# Design review: a nanobody against a Duganella lipocalin-like protein

The binder covers a surface made mostly of strands on a lipocalin-like domain-containing protein from Duganella. Acidic side chains lie there alongside a patch of methionine, valine and leucine.

Target sequence: MRQLKLLLPWLLCATAGHASACAINEQDLLQSWSRSKGGDFEEFKLAREGGVRSFSSFLDHRLEMTGSWTFTKCLLHVANGSNAKLSVDYKVVSLDKGVLTLQDRDSGETSVYKRLR

Starting nanobody: QVKLEESGGGLVQAGGSLRLSCAASERTSSTFSMAWFRQAPGAEREFVAVIWWSSGRTYYADSVKGRFTISRDNAKVTVYLQMNNLKREDTAVYFCAVSRNRLLVDPSSGSYYWGQGTQVTVSS

Folding the sequences together gives this model.
Amino acid sequence: MRQLKLLLPWLLCATAGHASACAINEQDLLQSWSRSKGGDFEEFKLAREGGVRSFSSFLDHRLEMTGSWTFTKCLLHVANGSNAKLSVDYKVVSLDKGVLTLQDRDSGETSVYKRLR
Amino acid sequence: QVKLEESGGGLVQAGGSLRLSCAASERTSSTFSMAWFRQAPGAEREFVAVIWWSSGRTYYADSVKGRFTISRDNAKVTVYLQMNNLKREDTAVYFCAVSRNRLLVDPSSGSYYWGQGTQVTVSS
Repeated sequence: MRQLKLLLPWLLCATAGHASACAINEQDLLQSWSRSKGGDFEEFKLAREGGVRSFSSFLDHRLEMTGSWTFTKCLLHVANGSNAKLSVDYKVVSLDKGVLTLQDRDSGETSVYKRLR
Repeated sequence: QVKLEESGGGLVQAGGSLRLSCAASERTSSTFSMAWFRQAPGAEREFVAVIWWSSGRTYYADSVKGRFTISRDNAKVTVYLQMNNLKREDTAVYFCAVSRNRLLVDPSSGSYYWGQGTQVTVSS
């Protein structure tokens, strides 16, 4: 009785049915995000002003690229501003307590970013 | 820190083929890309082709699309450029490059680590 009740009600509410729907609000993505890897400091910013969704990325505080983004059904699409054919799709796997996990849709590789204060 | 060693350049007749190789000295992140650029005498360095290492996705400059193929060896940190139907305008020093930005990289504006280059000369 004790073990069954602790396992069933709460685990079933977090089943695959909820995982197939996107619980991530686009508004929560409108931050600067960063990670440190291999001695490099990577940063990107997602912004939305007047309906315009702008993306910018940085390496060691130097601007590397600007572009646009869209977000639909947990799919973050990022495109280069000068050539929209240069694009990448990320699945937003999770966003919790300022930690953003992205999965590159082509490679399946995940990356973890922290909100930049 | 990353060292790139190009090989496979040389003299070839127009219409011929060459295969360039580039080996990286260190283990690479699965999210980085490797690219080929070229520089003809008196010209600016121009993008040729890129491969995203983990996915195998590729992108080509319009001038080489359909003639050049970029590929990689999964067992080594090595990329190749197969150049077919070579033209005199393909004469250049070819440089291997590794992108430093692990997000979406614009080939024309991204930061790179560069190799020393290998000469390709196409004669008529």

All structures are modeled, and every effect on binding is a prediction, not a measurement. Numbering is sequential along each chain. Each variant makes replacements in the parent, the best binder so far.

## 1. Thr31Ser and Arg100Phe

CDR3's Arg100 forms salt bridges with target Asp40 and Asp60, while CDR1's Thr31 has no steady partner. The pair of replacements is predicted to be harmful. No reliable pose emerges, plausibly because phenylalanine cannot pair with the acids.

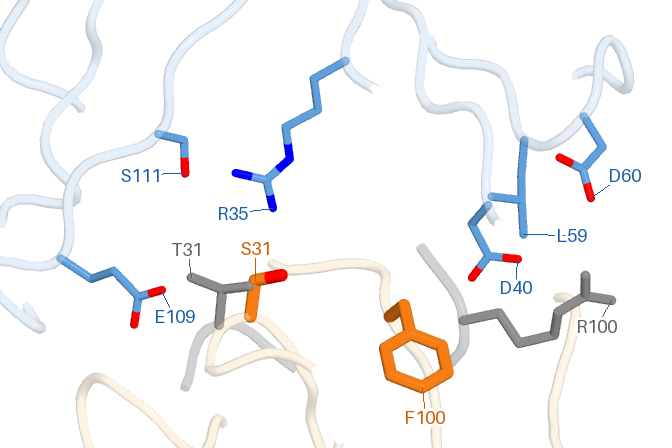
Arg100Phe and Thr31Ser on the parent's pose near target Asp40 and Asp60, with old side chains gray, new ones orange and target residues blue. Each close-up shows one of several predicted models, with close polar atoms joined by dashes; the text goes by what most predictions agree on, which may be fewer bonds.

## 2. Ser29Glu, Asn101Ser and Leu104Phe

Ser29 hydrogen-bonds to target Lys37, Asn101 grazes the surface, and Leu104 rests on target Met65, Val78, Ser87 and Val88. This variant is expected to enhance affinity greatly and becomes the parent. Glu29 forms a salt bridge with target Lys37, while Phe104 trades target Val78 for Leu86 and adds a backbone hydrogen bond to target Tyr90. Either could contribute.

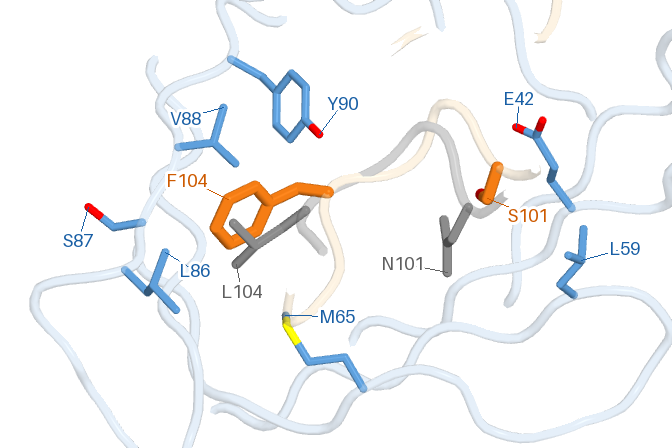
Leu104Phe and Asn101Ser near target Glu42, Met65, Leu86 and Tyr90.

## 3. Trp52Arg, Phe104Leu and Val105Ile

CDR2's Trp52 brushes target Leu86, Phe104 covers the hydrophobic patch, and Val105 lies against target Glu64. Predicted affinity falls. Arg52 pairs with target Asp104, but Ile105 takes over the patch and Leu104 loses steady contact, a rearrangement that may outweigh the new salt bridge.

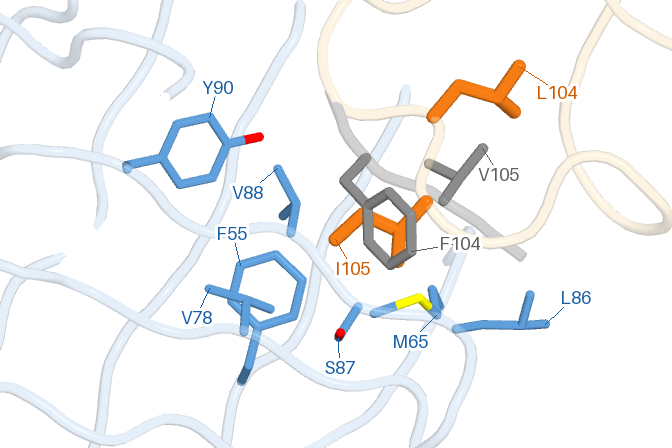
Val105Ile and Phe104Leu beside target Phe55, Met65 and Val78.

## 4. Glu29Asn, Phe104Ala and Asp106Leu

Glu29 pairs with target Lys37, Phe104 occupies the patch, and binder Asp106 hydrogen-bonds to target Asn80. These replacements are expected to reduce affinity. The pose moves and both polar links disappear. Alanine, touching only target Glu64, is probably too small for the patch.

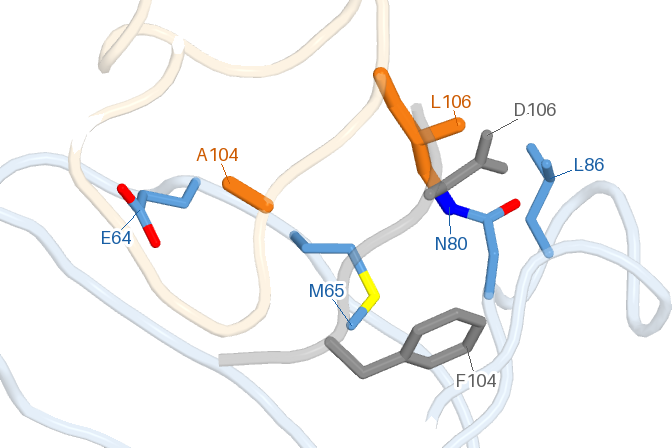
Phe104Ala and Asp106Leu near target Met65 and Asn80, with the parent laid onto the new pose.

## 5. Glu29Leu and Asp106Ser

In the parent, these two acids engage target Lys37 and Asn80, respectively. Replacing them is predicted to be very harmful. The binder shifts and loses both contacts even with Phe104 retained, suggesting that one or both help position this parent.

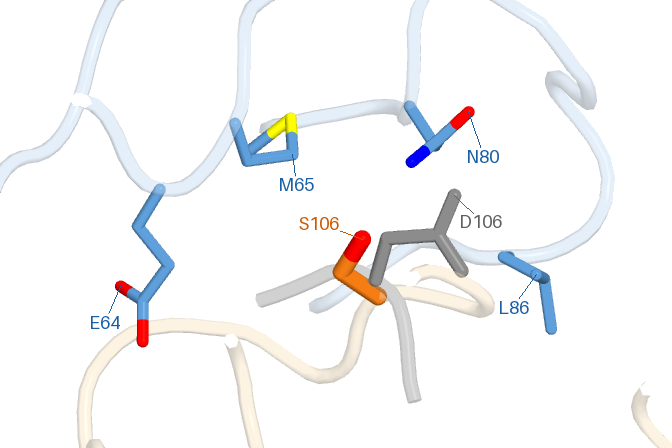
Asp106Ser beside target Met65 and Asn80.

## 6. Arg100Trp, Leu103Val and Ser111Glu

Arg100 bridges target Asp40 and Asp60, Leu103 meets target Glu42, Phe44 and Tyr113, and binder Ser111 hydrogen-bonds to target Glu64. A large loss of affinity is expected, and the model cannot place the binder reliably. Removing a positive charge and adding a negative one probably suits this acidic surface poorly.

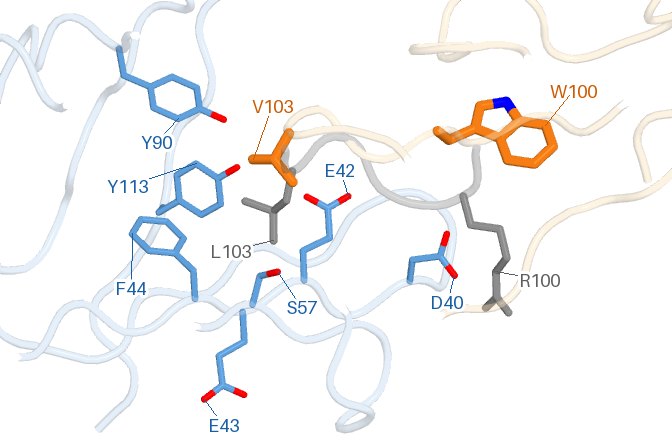
Leu103Val and Arg100Trp on the parent's pose near target Asp40 and Phe44.

## 7. Ser55Asp, Arg57Ile and Tyr59Ala

In CDR2, Ser55 touches target Asp106 and Ser107, Arg57 hydrogen-bonds to target Ser87's backbone, and Tyr59 engages target Asn83 and Leu86. The combination is predicted to be strongly harmful. Its pose is uncertain, but lost hydrogen bonds and repulsion from target Asp106 are plausible causes.

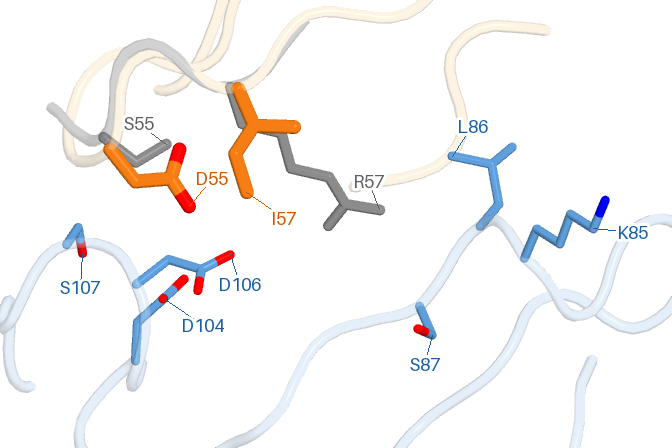
Arg57Ile and Ser55Asp on the parent's pose near target Ser87 and Asp106.

## 8. Arg100His and Arg102Ile

Arg100 holds its two target aspartates, while Arg102 sits near the like charges of target Arg35 and Lys37, its backbone bonded to target Glu42. This variant is expected to reduce affinity sharply and yields no dependable pose. Losing the salt bridges may outweigh any relief from repulsion.

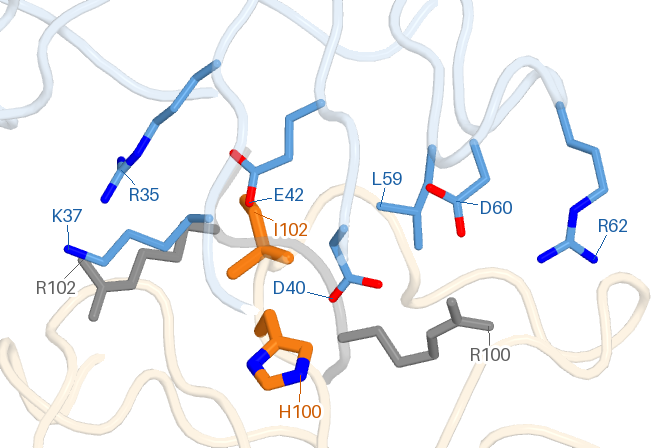
Arg102Ile and Arg100His on the parent's pose near target Arg35, Asp40 and Asp60.

## 9. Trp52Ser and Phe104His

Trp52 only skims target Leu86, whereas Phe104 sits against the hydrophobic patch. Predicted affinity drops steeply, and the binder's placement is unresolved. Polar histidine likely suits the patch poorly, though losing tryptophan's bulk may also matter.

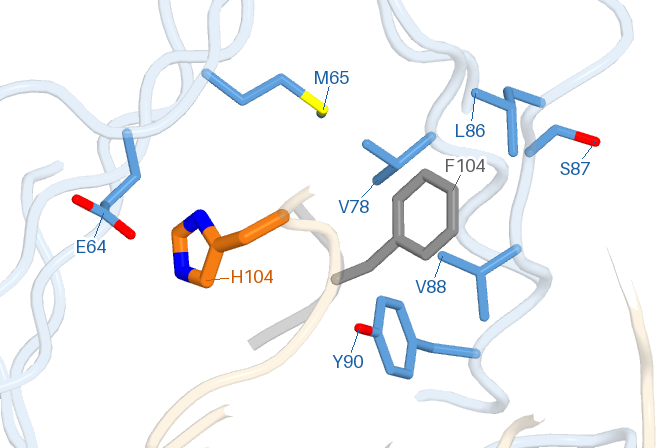
Phe104His on the parent's pose near target Met65, Leu86 and Val88.

## 10. Arg102Glu, Asp106Trp and Tyr113Phe

Arg102 neighbors target Arg35 and Glu42, binder Asp106 contacts target Met65 and Asn80, and binder Tyr113 grazes target Asp40. Together the replacements are predicted to be very harmful. With no trustworthy pose, crowding by tryptophan and repulsion from target Glu42 remain conjectures.

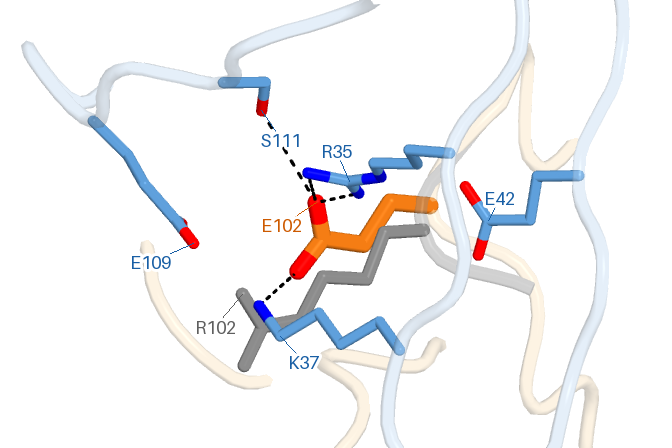
Arg102Glu near target Arg35, Lys37 and Glu42.

## 11. Phe32His, Arg100Lys and Phe104Ile

CDR1's Phe32 lightly touches target Asp104 and Glu109, Arg100 makes its salt bridges, and Phe104 covers the patch. The expected effect is reduced affinity. Ile104 stays on the patch without the bond to target Tyr90, and Lys100 rests on target Leu59 without either bridge. Charge alone apparently cannot replace arginine's broad, forked tip.

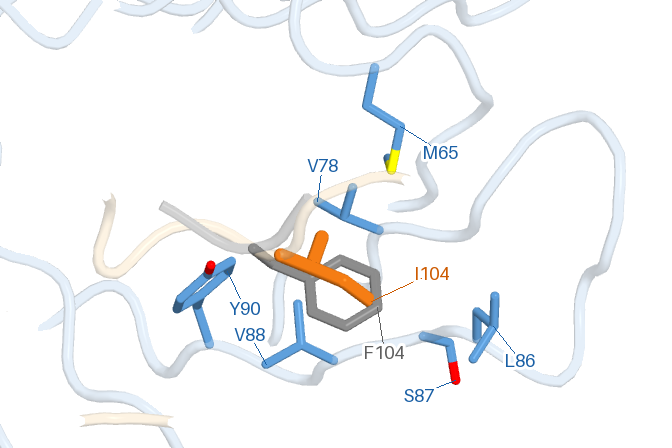
Phe104Ile among target Met65, Val88 and Tyr90.

## 12. Ser101Ile and Val105Ile

Ser101 brushes target Glu42 and Leu59, and Val105 leans on target Glu64. Enlarging both is predicted to be harmful. Ile101 presses against target Glu42 and Glu64, while Ile105 has no steady partner. Covering acids with a nonpolar side chain may be costly.

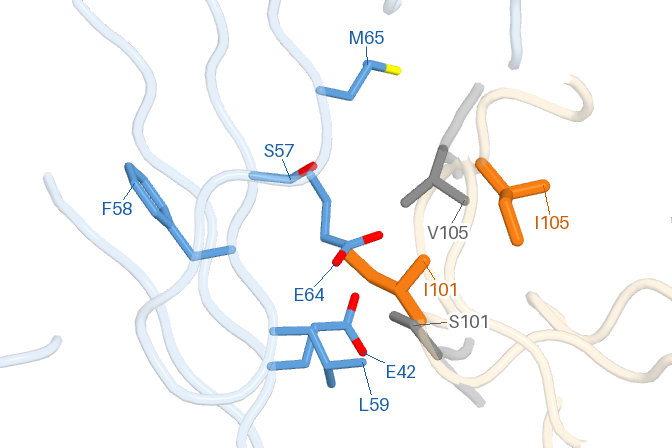
Ser101Ile and Val105Ile near target Glu42 and Glu64.

## 13. Phe32Met, Arg102Thr and Phe104Met

Phe32 skims target Asp104 and Glu109, Arg102 faces target Arg35 and Lys37, and Phe104 occupies the patch. This set is expected to reduce affinity. Thr102 gains hydrogen bonds to target Arg35 and Glu42, while Met104 remains on the patch but loses the bond to target Tyr90. These mixed contacts do not clearly explain the result.

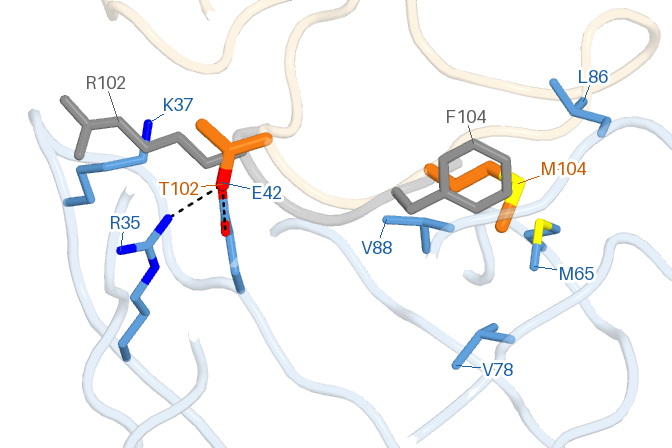
Phe104Met and Arg102Thr near target Arg35, Glu42 and Met65.

## 14. Glu29Gly, Trp52Arg and Phe104Leu

Glu29 pairs with target Lys37, Trp52 grazes target Leu86, and Phe104 covers the patch. The variant is predicted to be helpful and becomes the parent. Arg52 forms a salt bridge with target Asp104, Leu104 holds the patch, and binder Ser30 and Thr31 gain hydrogen bonds to target Glu109. Variant 3 also carries Arg52 and Leu104, so context matters: glycine may let CDR1 settle differently.

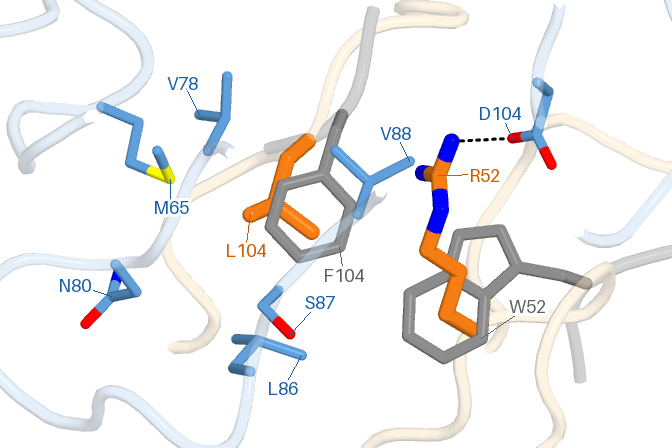
Phe104Leu and Trp52Arg near target Met65, Leu86 and Asp104.

## 15. Val105Ile and Ser108Glu

Val105 lightly touches target Glu64, Met65 and Leu86, and Ser108 has no steady partner. The pair is expected to enhance affinity and is carried forward. Ile105 still only brushes the target and Glu108 makes no lasting contact, so the contacts leave the gain unexplained.

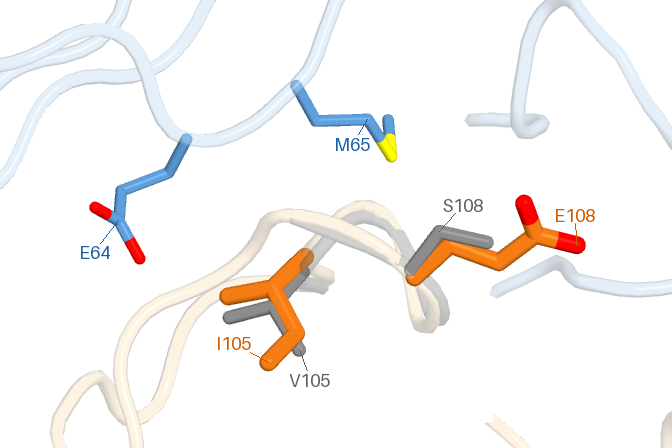
Val105Ile and Ser108Glu with target Glu64 and Met65.

## 16. Tyr59Ser, Arg102Glu and Leu103Glu

Tyr59 rests on target Asn83 and Leu86, Arg102's backbone bonds to target Glu42, and Leu103 meets target Phe44. These replacements are predicted to be very harmful, leaving no reliable pose. Lost packing and extra negative charge near target Glu42 are likely contributors.

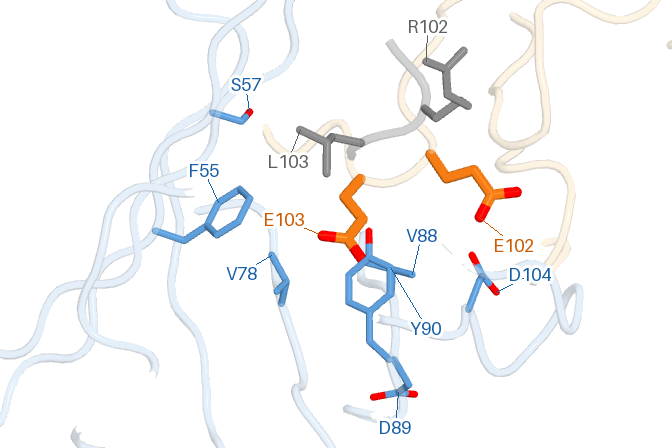
Leu103Glu and Arg102Glu on the parent's pose, with target Phe55, Val88 and Tyr90.

## What this target wants

Variant 15 is the best overall, with far better predicted binding than the start. It carries Ser29Gly, Trp52Arg, Asn101Ser, Val105Ile and Ser108Glu, with position 104 back at leucine.

Final sequence: QVKLEESGGGLVQAGGSLRLSCAASERTGSTFSMAWFRQAPGAEREFVAVIRWSSGRTYYADSVKGRFTISRDNAKVTVYLQMNNLKREDTAVYFCAVSRSRLLIDPESGSYYWGQGTQVTVSS

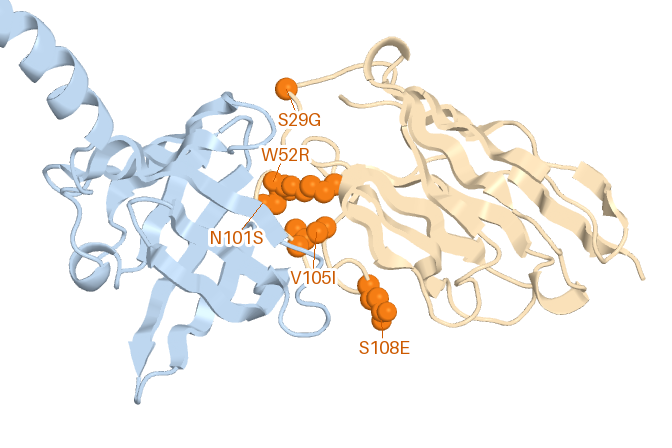
The final complex, with the target pale blue, the binder pale orange and side chains that differ from the start as orange spheres.

The predictions favor hydrophobic contacts surrounded by partners for the target's acids, although no replacement is tested alone. In CDR3, that means arginine at 100 for target Asp40 and Asp60, leucine at 103 for target Phe44, leucine or phenylalanine at 104 for the patch around target Met65, and serine at 111 for target Glu64. In CDR2, Arg52 and Arg57 pair with target Asp104 and Asp106, and Tyr59 covers target Leu86. In CDR1, small polar Ser30 and Thr31 bond to target Glu109.

The predictions disfavor every variant that replaces binder Arg100, Arg102 or Asp106, even though Arg102 sits near a like charge. They also argue against a small or polar residue at 104, and against new acids at binder positions 55, 102, 103 and 111.